Scientist: How does a small protein hold on to a surface that mixes flexible, positively charged arginines with aromatic rings and a nearby acidic stretch? That is the problem at this site on an N-acetyltransferase from Megasphaera.

The target sequence is: MNLQYSPNKIWIENEEGKTVGEVDFFQDEQGDYDIVHTEVDDSMRGQGAAGRLVQAAADYIRSTGHQTKASCSYASRWFMRHKDYSDVYLP

The starting design, a helical minibinder of 91 residues, is: SKKLEILKEFILDLLLFIDEYIPIDDKEFSKKFKKEMAKEAEKEMMKLVKKNVEKIINLKNEEEYEKLKKELQKKLEKVIEELKKKYRKLQ

Computed backbone of the complex, before any changes:
Amino acid sequence: MNLQYSPNKIWIENEEGKTVGEVDFFQDEQGDYDIVHTEVDDSMRGQGAAGRLVQAAADYIRSTGHQTKASCSYASRWFMRHKDYSDVYLP
Amino acid sequence: SKKLEILKEFILDLLLFIDEYIPIDDKEFSKKFKKEMAKEAEKEMMKLVKKNVEKIINLKNEEEYEKLKKELQKKLEKVIEELKKKYRKLQ
Repeated sequence: MNLQYSPNKIWIENEEGKTVGEVDFFQDEQGDYDIVHTEVDDSMRGQGAAGRLVQAAADYIRSTGHQTKASCSYASRWFMRHKDYSDVYLP
Repeated sequence: SKKLEILKEFILDLLLFIDEYIPIDDKEFSKKFKKEMAKEAEKEMMKLVKKNVEKIINLKNEEEYEKLKKELQKKLEKVIEELKKKYRKLQ
């Protein structure tokens, strides 16, 4: 499973290079983020792909020294479930 | 309590599953319909949780937890597929 990175998106490509999942996040004026969208292809549903994407976004954001809000309901619930990321999460 | 915490975590895992499963990548459903489907799926999820409360709060280890979670996720998958059929007819 390949994770691809850009300043505002992390996505998964399958073995054929097709995008099958993504997480989108944007910075505010202070440099803190908001994870606004999480989506996975039908072929990836039920495999924990959305959780892996949010975790990758959280890890990336932590590496920048900033924190994130979660306007995306999936991401919000993900942070509620994963308290070991409370240093990154702005509820 | 530990039992309340296990129940809370179990509910969050099922909510995460529903959130991952509702998005339709072929654009068959509007955002409004996806929201309505998610609310109905959450309602059916809570019925399943209530039926299984004693099992959930008495889970002894991660192996039992994952097994029950996958079992209820399978039932939720069927619920979501039925909801898709319902909403497809409304379009």

Colleague: Every structure and effect we discuss is computed, and none comes from measurement.

Scientist: Take D19N, in the binder's first helix. D19 lies against target Y74 and R77 and forms a salt bridge with that arginine. Which way does binding move?

Colleague: Downward, by prediction, and no reliable bound structure emerges. Asparagine keeps roughly the same shape without the charge, so the lost attraction to R77 is the likely cost here.

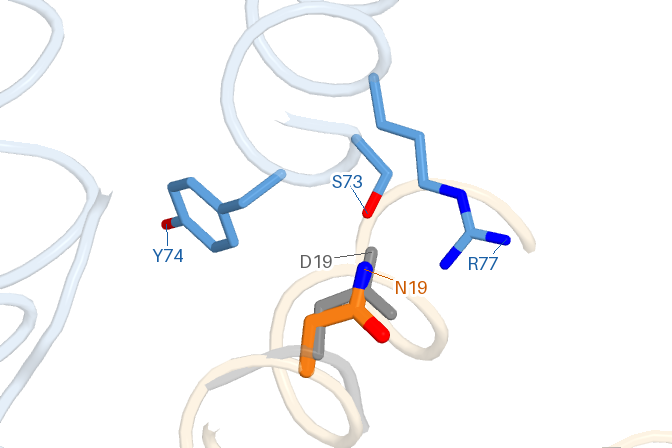
D19N beside target S73, Y74 and R77, with the old side chain gray, the new one orange and target residues blue. In every panel, a dashed line is a polar contact in that particular model; only those that persist from model to model count as bonds in the text.

Scientist: In L12D/L15Q/K84R, L12 rests on target M80 and R81, L15 on target R77, and K84, in the third helix, sits near the like charge of target R45. Gain, loss or wash?

Colleague: A predicted loss against the starting design, with the binder's placement uncertain. Polar replacements may cover the methionine and the arginines' carbon stems less well than leucines, though no mutation is isolated.

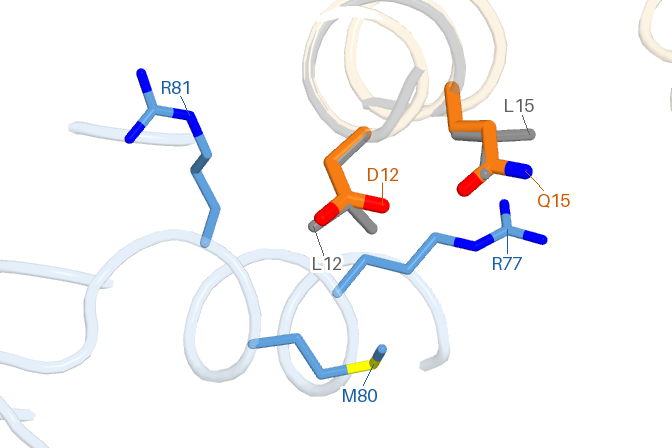
L12D and L15Q overlaid on the earlier pose, with target R77, M80 and R81.

Scientist: Would L16V/D19M/D25E lose grip? L16 nestles among target Y74, R77, W78 and R81, D19 pairs with R77, and D25, in the binder's loop, grazes target E39.

Colleague: Yes, its grip is expected to loosen, and its contacts are unresolved. Valine is shorter and less suited to a helix, while methionine cannot form a salt bridge. Either could contribute.

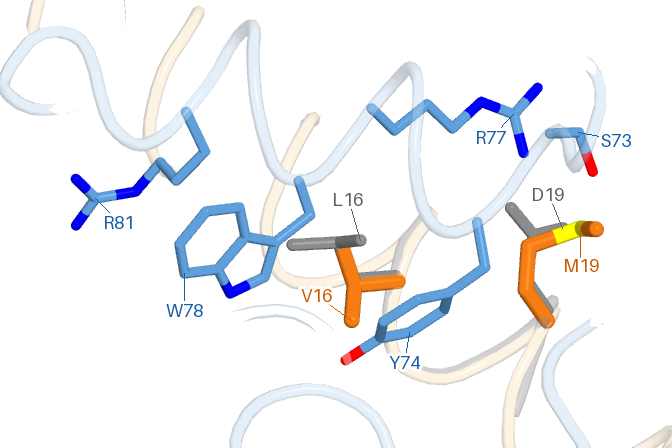
L16V and D19M overlaid on the earlier pose, near target Y74, R77, W78 and R81.

Scientist: L12M/L16F/Y21D changes both leucines touching target R81, plus Y21, which leans on target R45 and makes a backbone hydrogen bond to it. Up or down?

Colleague: Predicted binding goes down, without a dependable pose. Phenylalanine may crowd the target's aromatic patch, or the tyrosine's packing may be missed.

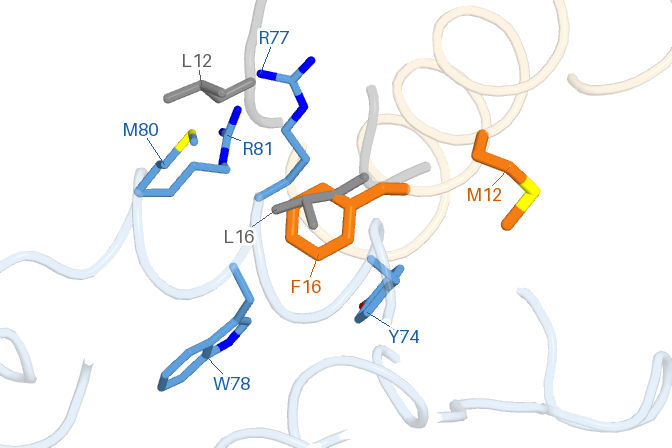
L16F and L12M with target Y74, R77, W78, M80 and R81.

Scientist: And E9Y alone? E9, in the first helix, lies along target R81. Is that a gain, a loss or a wash?

Colleague: A computed loss, with no clear bound arrangement. An acid probably suits this positive neighborhood better than a bulky neutral ring.

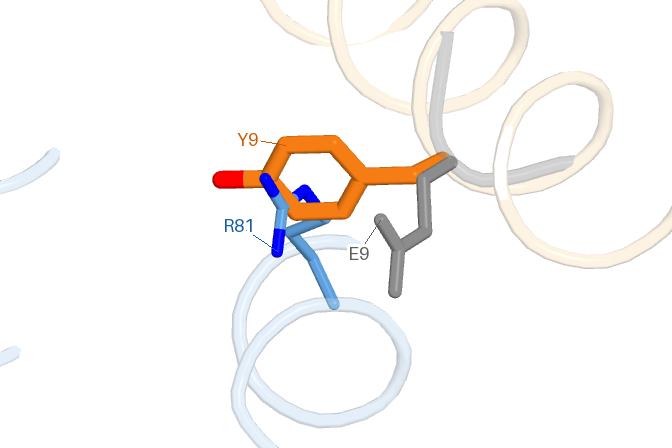
E9Y overlaid on the earlier pose, beside target R81.

Scientist: E9D/D26N alters that same neighbor of target R81, along with a loop aspartate that has no lasting contact. Would the grip loosen?

Colleague: No, it is predicted to tighten, and this mutant becomes the current lead. D9 still touches target R81 and now forms salt bridges with R81 and K83, while N26 brushes target R45. The shorter acid seems to place its charge better, although the mutations share the credit.

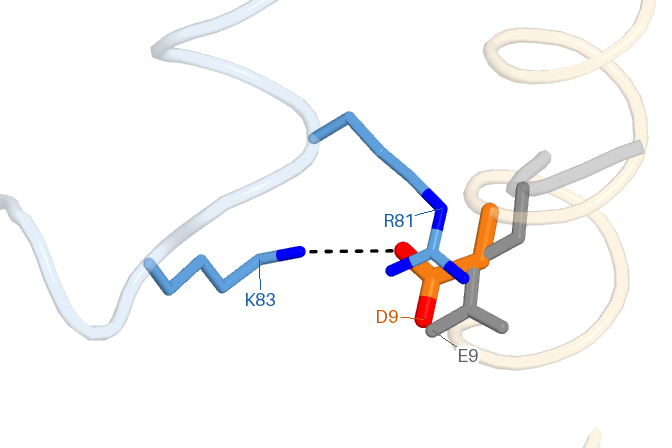
E9D with target R81 and K83.

Scientist: Building on that, which direction does L15S/L16E/I24A take? L15 covers target R77, L16 sits in the patch around target W78, and loop residue I24 has no regular partner.

Colleague: Sharply downward in the prediction, leaving no trustworthy pose. Serine offers little packing, and glutamate would probably pay heavily to shed water among the aromatic rings, even with arginines nearby.

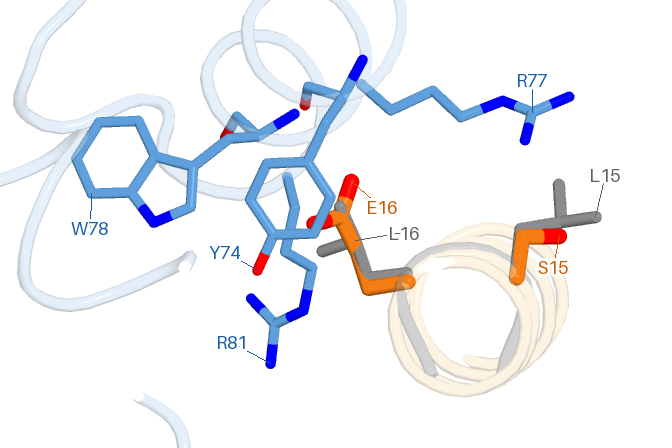
L16E and L15S overlaid on the earlier pose, with target Y74, R77, W78 and R81.

Scientist: In the current lead, E20 touches target A50 and Y74 and hydrogen bonds to that tyrosine. Does E20A gain, lose or break even?

Colleague: It loses heavily in modelled binding, and no convincing complex forms. Alanine has neither the reach nor the oxygen atoms for that hydrogen bond, which suggests the glutamate anchors this end of the first helix.

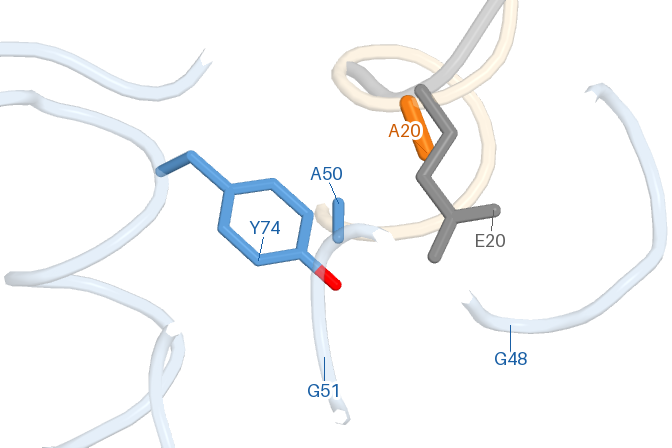
E20A overlaid on the earlier pose, near target G48, A50, G51 and Y74.

Scientist: Would E20V/D25H weaken the hold? E20 bonds to target Y74, and D25 presses against the similarly charged target E39.

Colleague: Yes, the predicted hold is far weaker, with the pose in doubt. Any relief of repulsion in the loop apparently cannot make up for valine's inability to bond to Y74.

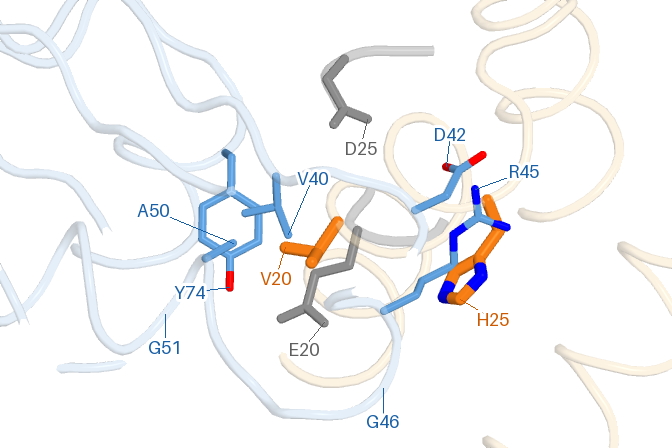
E20V and D25H overlaid on the earlier pose, near target V40, D42, R45, A50 and Y74.

Scientist: Consider D19Y/I24L/K84D. D19 contacts target Y74 and bridges to R77, I24 has no steady partner, and K84 is near target R45. Does binding rise or fall?

Colleague: Predicted binding stays about level, so the current lead stands. Y19 lies against target R77, L24 skims target S73, and D84 makes no lasting contact. Binder E20 picks up target V40, while L15 and D25 lose their contacts. The salt bridge at position 19 thus seems dispensable in some settings, perhaps because ring packing or the other mutations compensate.

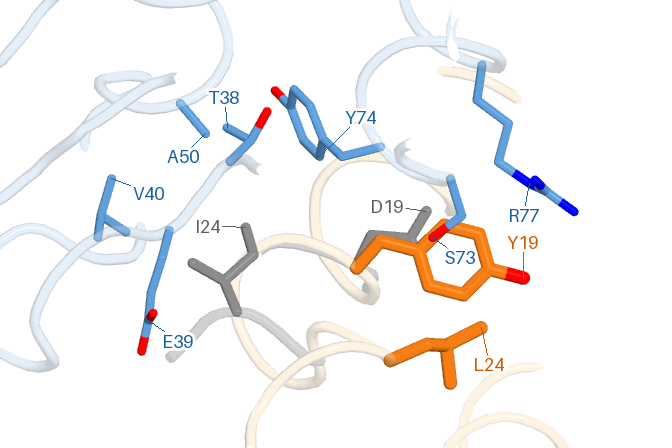
D19Y and I24L with target E39, V40, S73, Y74 and R77.

Scientist: For Y21S/D25G/N26Q, Y21 rests on target R45, D25 meets the like charge of target E39, and N26 only grazes R45. Gain, loss or wash?

Colleague: A predicted gain, and all three mutations carry forward. S21 just brushes target R45, G25 lightly touches target E39 and V40, and Q26 settles against target D42. Glycine plausibly removes repulsion and lets the loop bend closer, but its share cannot be separated.

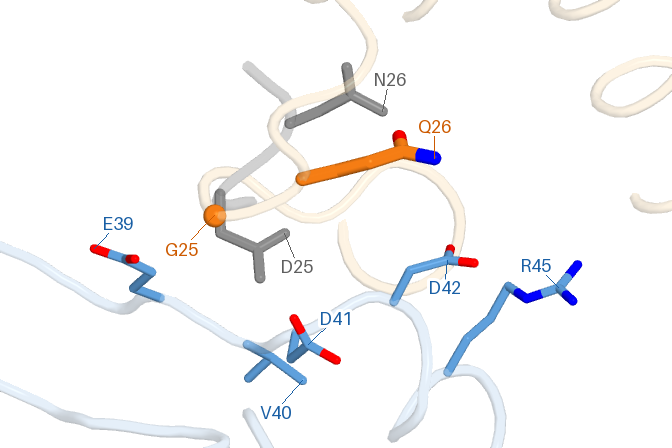
D25G and N26Q with target E39, V40, D41, D42 and R45.

Scientist: D9W/D19W/E81D changes salt-bridging residues: binder D9 pairs with target R81 and K83, D19 with target R77, and third-helix E81 with target R45. Would it lose grip?

Colleague: Yes, by a wide predicted margin, and it has no settled pose. The tryptophans remove charge and add bulk, while the shorter acid may not reach R45. Any of these could matter.

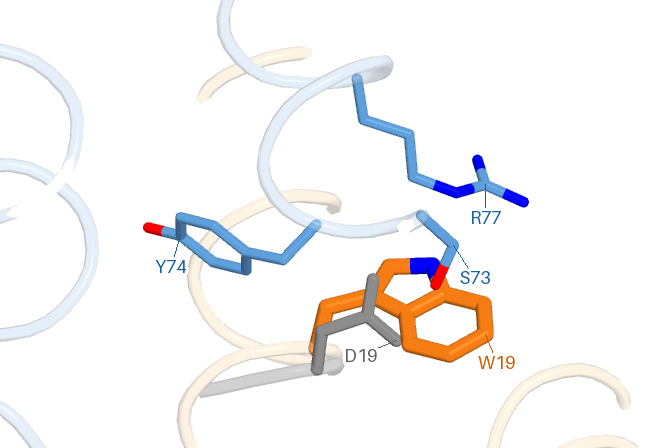
D19W beside target S73, Y74 and R77.

Scientist: E20 still lies against target Y74 and hydrogen bonds to it. Where does E20F send binding?

Colleague: Steeply down, as computed, with no reliable contacts to inspect. Alanine, valine and now phenylalanine all appear in much poorer mutants, so nonpolar packing seems no substitute for glutamate's polar tip.

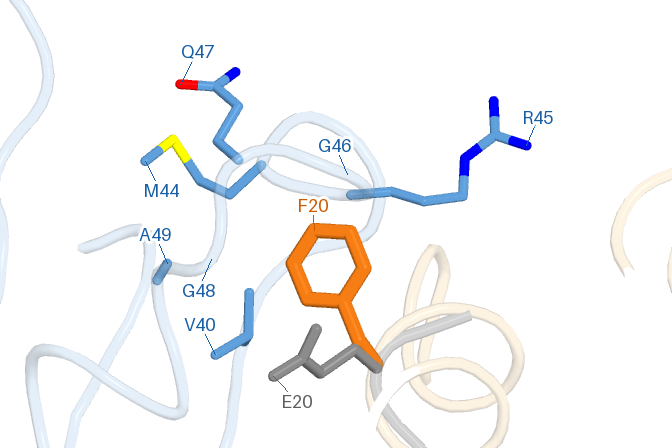
E20F overlaid on the earlier pose, near target V40, R45, G46 and G48.

Scientist: S21, at the end of the first helix, hardly reaches target R45. How does S21W come out?

Colleague: As a predicted wash, so serine stays. W21 spreads over target R45 and G46, but the extra contact brings no evident benefit, and the structure doesn't show why.

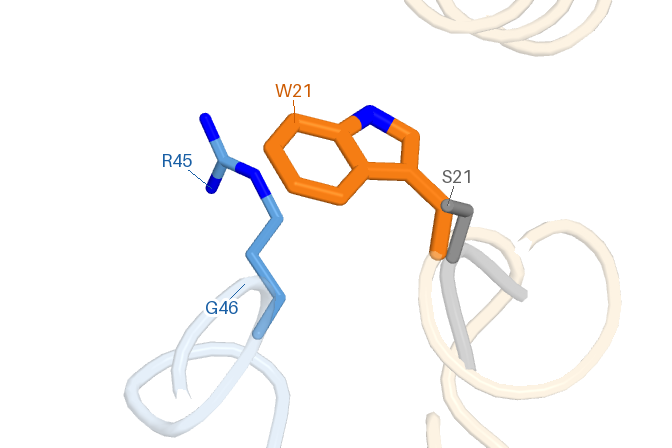
S21W with target R45 and G46.

Scientist: Would D13E/E42N slacken the grip? D13 rests against target R81 in a salt bridge, and binder E42 reaches from the second helix to pair with target R77.

Colleague: Yes, the expected grip is much looser, and the placement is unclear. Asparagine gives up the charge facing R77, and the longer acid at position 13 may fit R81 poorly.

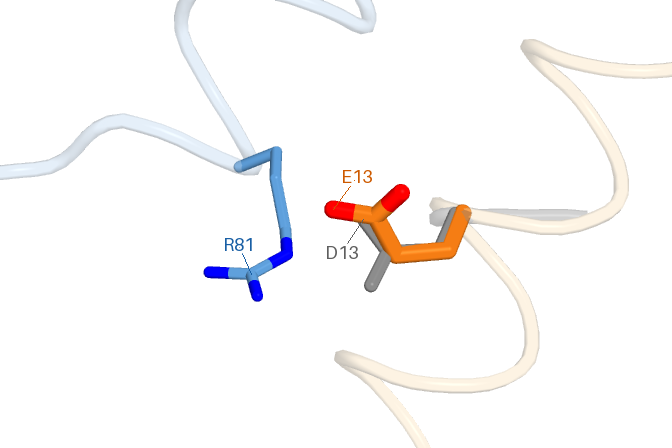
D13E overlaid on the earlier pose, beside target R81.

Scientist: In D13E/L16H/E20R, D13 pairs with target R81, L16 fills the patch around target W78, and E20 bonds to target Y74. Which way does this go?

Colleague: Far downward in predicted binding, with no credible pose. Histidine brings polarity to a hydrophobic contact, and arginine reverses the charge of an apparent anchor, so D13E need not be the cause.

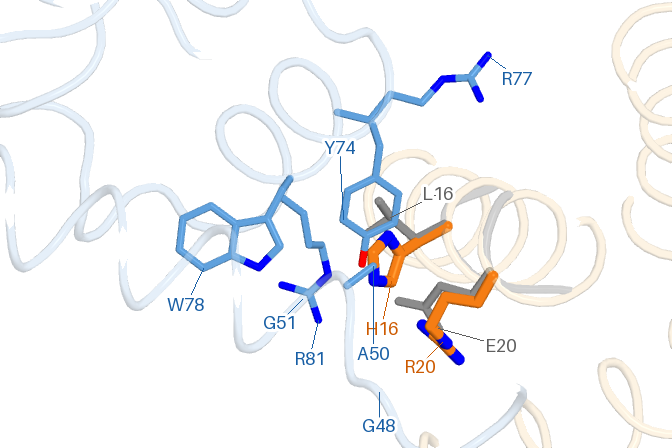
L16H and E20R overlaid on the earlier pose, near target A50, Y74, R77, W78 and R81.

Scientist: A quick check on Q26N, where the loop glutamine lies against target D42: gain, loss or wash?

Colleague: A computed gain, making this the current lead. N26 keeps the packing and adds a hydrogen bond to target D42, and binder E20 gains a backbone hydrogen bond with target G46. The shorter amide probably lines up better and helps the neighboring backbone settle.

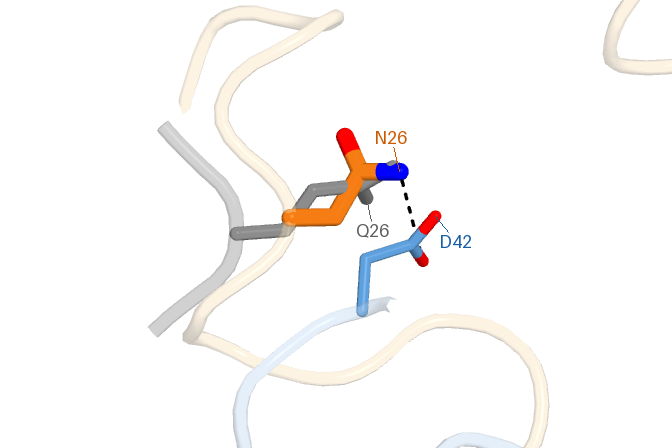
Q26N beside target D42.

Scientist: With E42N/K84N, binder E42 bridges to target R77 and K84 sits near positive target R45. Does the hold slip?

Colleague: Yes, the modelled hold weakens. Neither asparagine keeps a steady contact, E20 loses its backbone bond to target G46, and binder P23 leaves target V40 and R45. Losing the salt bridge probably outweighs any eased repulsion.

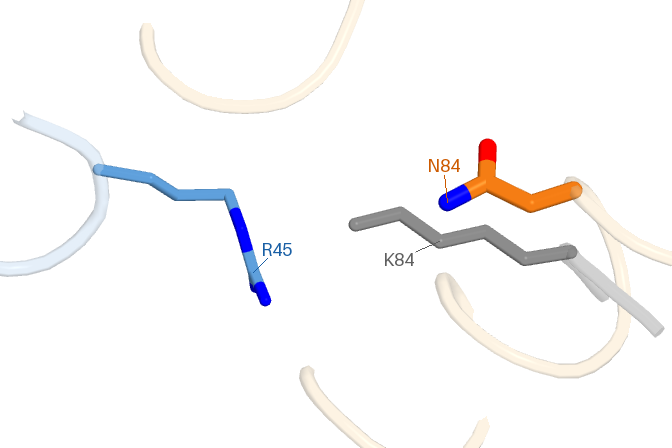
K84N beside target R45.

Scientist: What direction for E5K/L12Y/P23K? E5 grazes target K83, L12 covers target M80 and R81, and loop residue P23 sits on target V40 and R45.

Colleague: Strongly downward, by prediction. K5 has no stable partner, Y12 touches target R77 as well as M80 and R81, and K23 lands near R77's like charge. Binder D19 and I24 gain some packing, but the links from D9 to target K83, E20 to target G46 and the N26 hydrogen bond to target D42 disappear. Added positive charge and a loop deprived of its rigid proline are plausible causes.

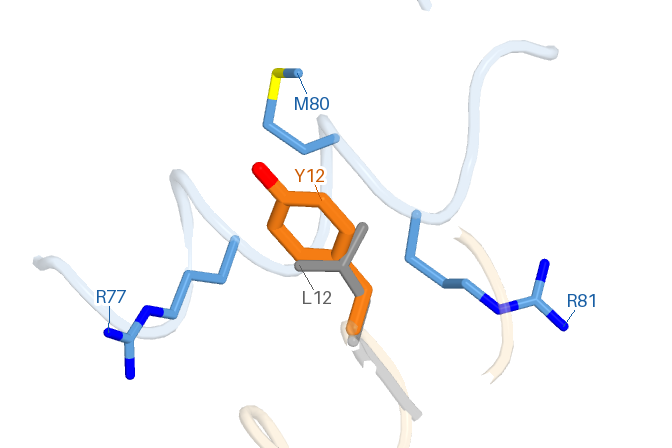
L12Y with target R77, M80 and R81.

Scientist: Which design comes out best overall?

Colleague: The one carrying E9D/Y21S/D25G/D26N. It is predicted to bind far better than the starting design, with a confidently modelled interface.

Its sequence is: SKKLEILKDFILDLLLFIDESIPIGNKEFSKKFKKEMAKEAEKEMMKLVKKNVEKIINLKNEEEYEKLKKELQKKLEKVIEELKKKYRKLQ

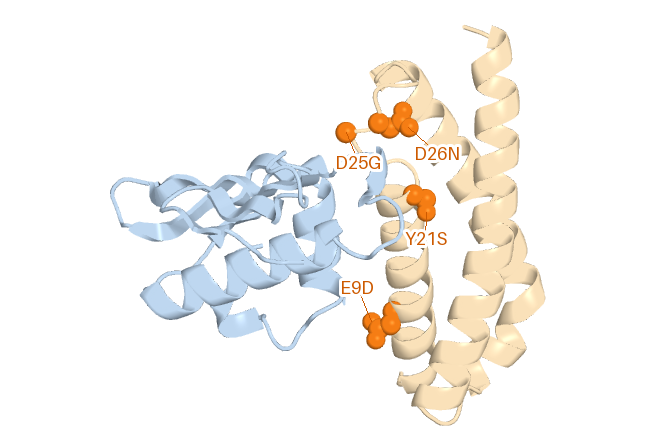
The whole final complex, with the target pale blue, the binder pale orange and side chains that differ from the start as orange spheres.

Scientist: So what does this target want from a binder?

Colleague: The predictions favor a helix with leucines bordered by acids. Binder L12, L15 and L16 cover the patch formed by target Y74, R77, W78, M80 and R81. Around them, binder D9 pairs with target R81 and K83, D13 with R81, and D19 and E42 with R77. Binder E20, hydrogen bonded to target Y74, has the strongest support from single mutations.

In the binder's loop, they favor compact, uncharged residues: P23 against target V40 and R45, G25 bonding backbone to backbone with V40, and N26 bonding to target D42. Binder position 21 accepts a small or a large side chain.

They argue against nonpolar replacements for E20 and, in most settings, against neutralizing the salt-bridging acids. Polar substitutes for the leucines, positive charge near the target's arginines and an acid beside target E39 also look best avoided, though that evidence comes from combined mutations.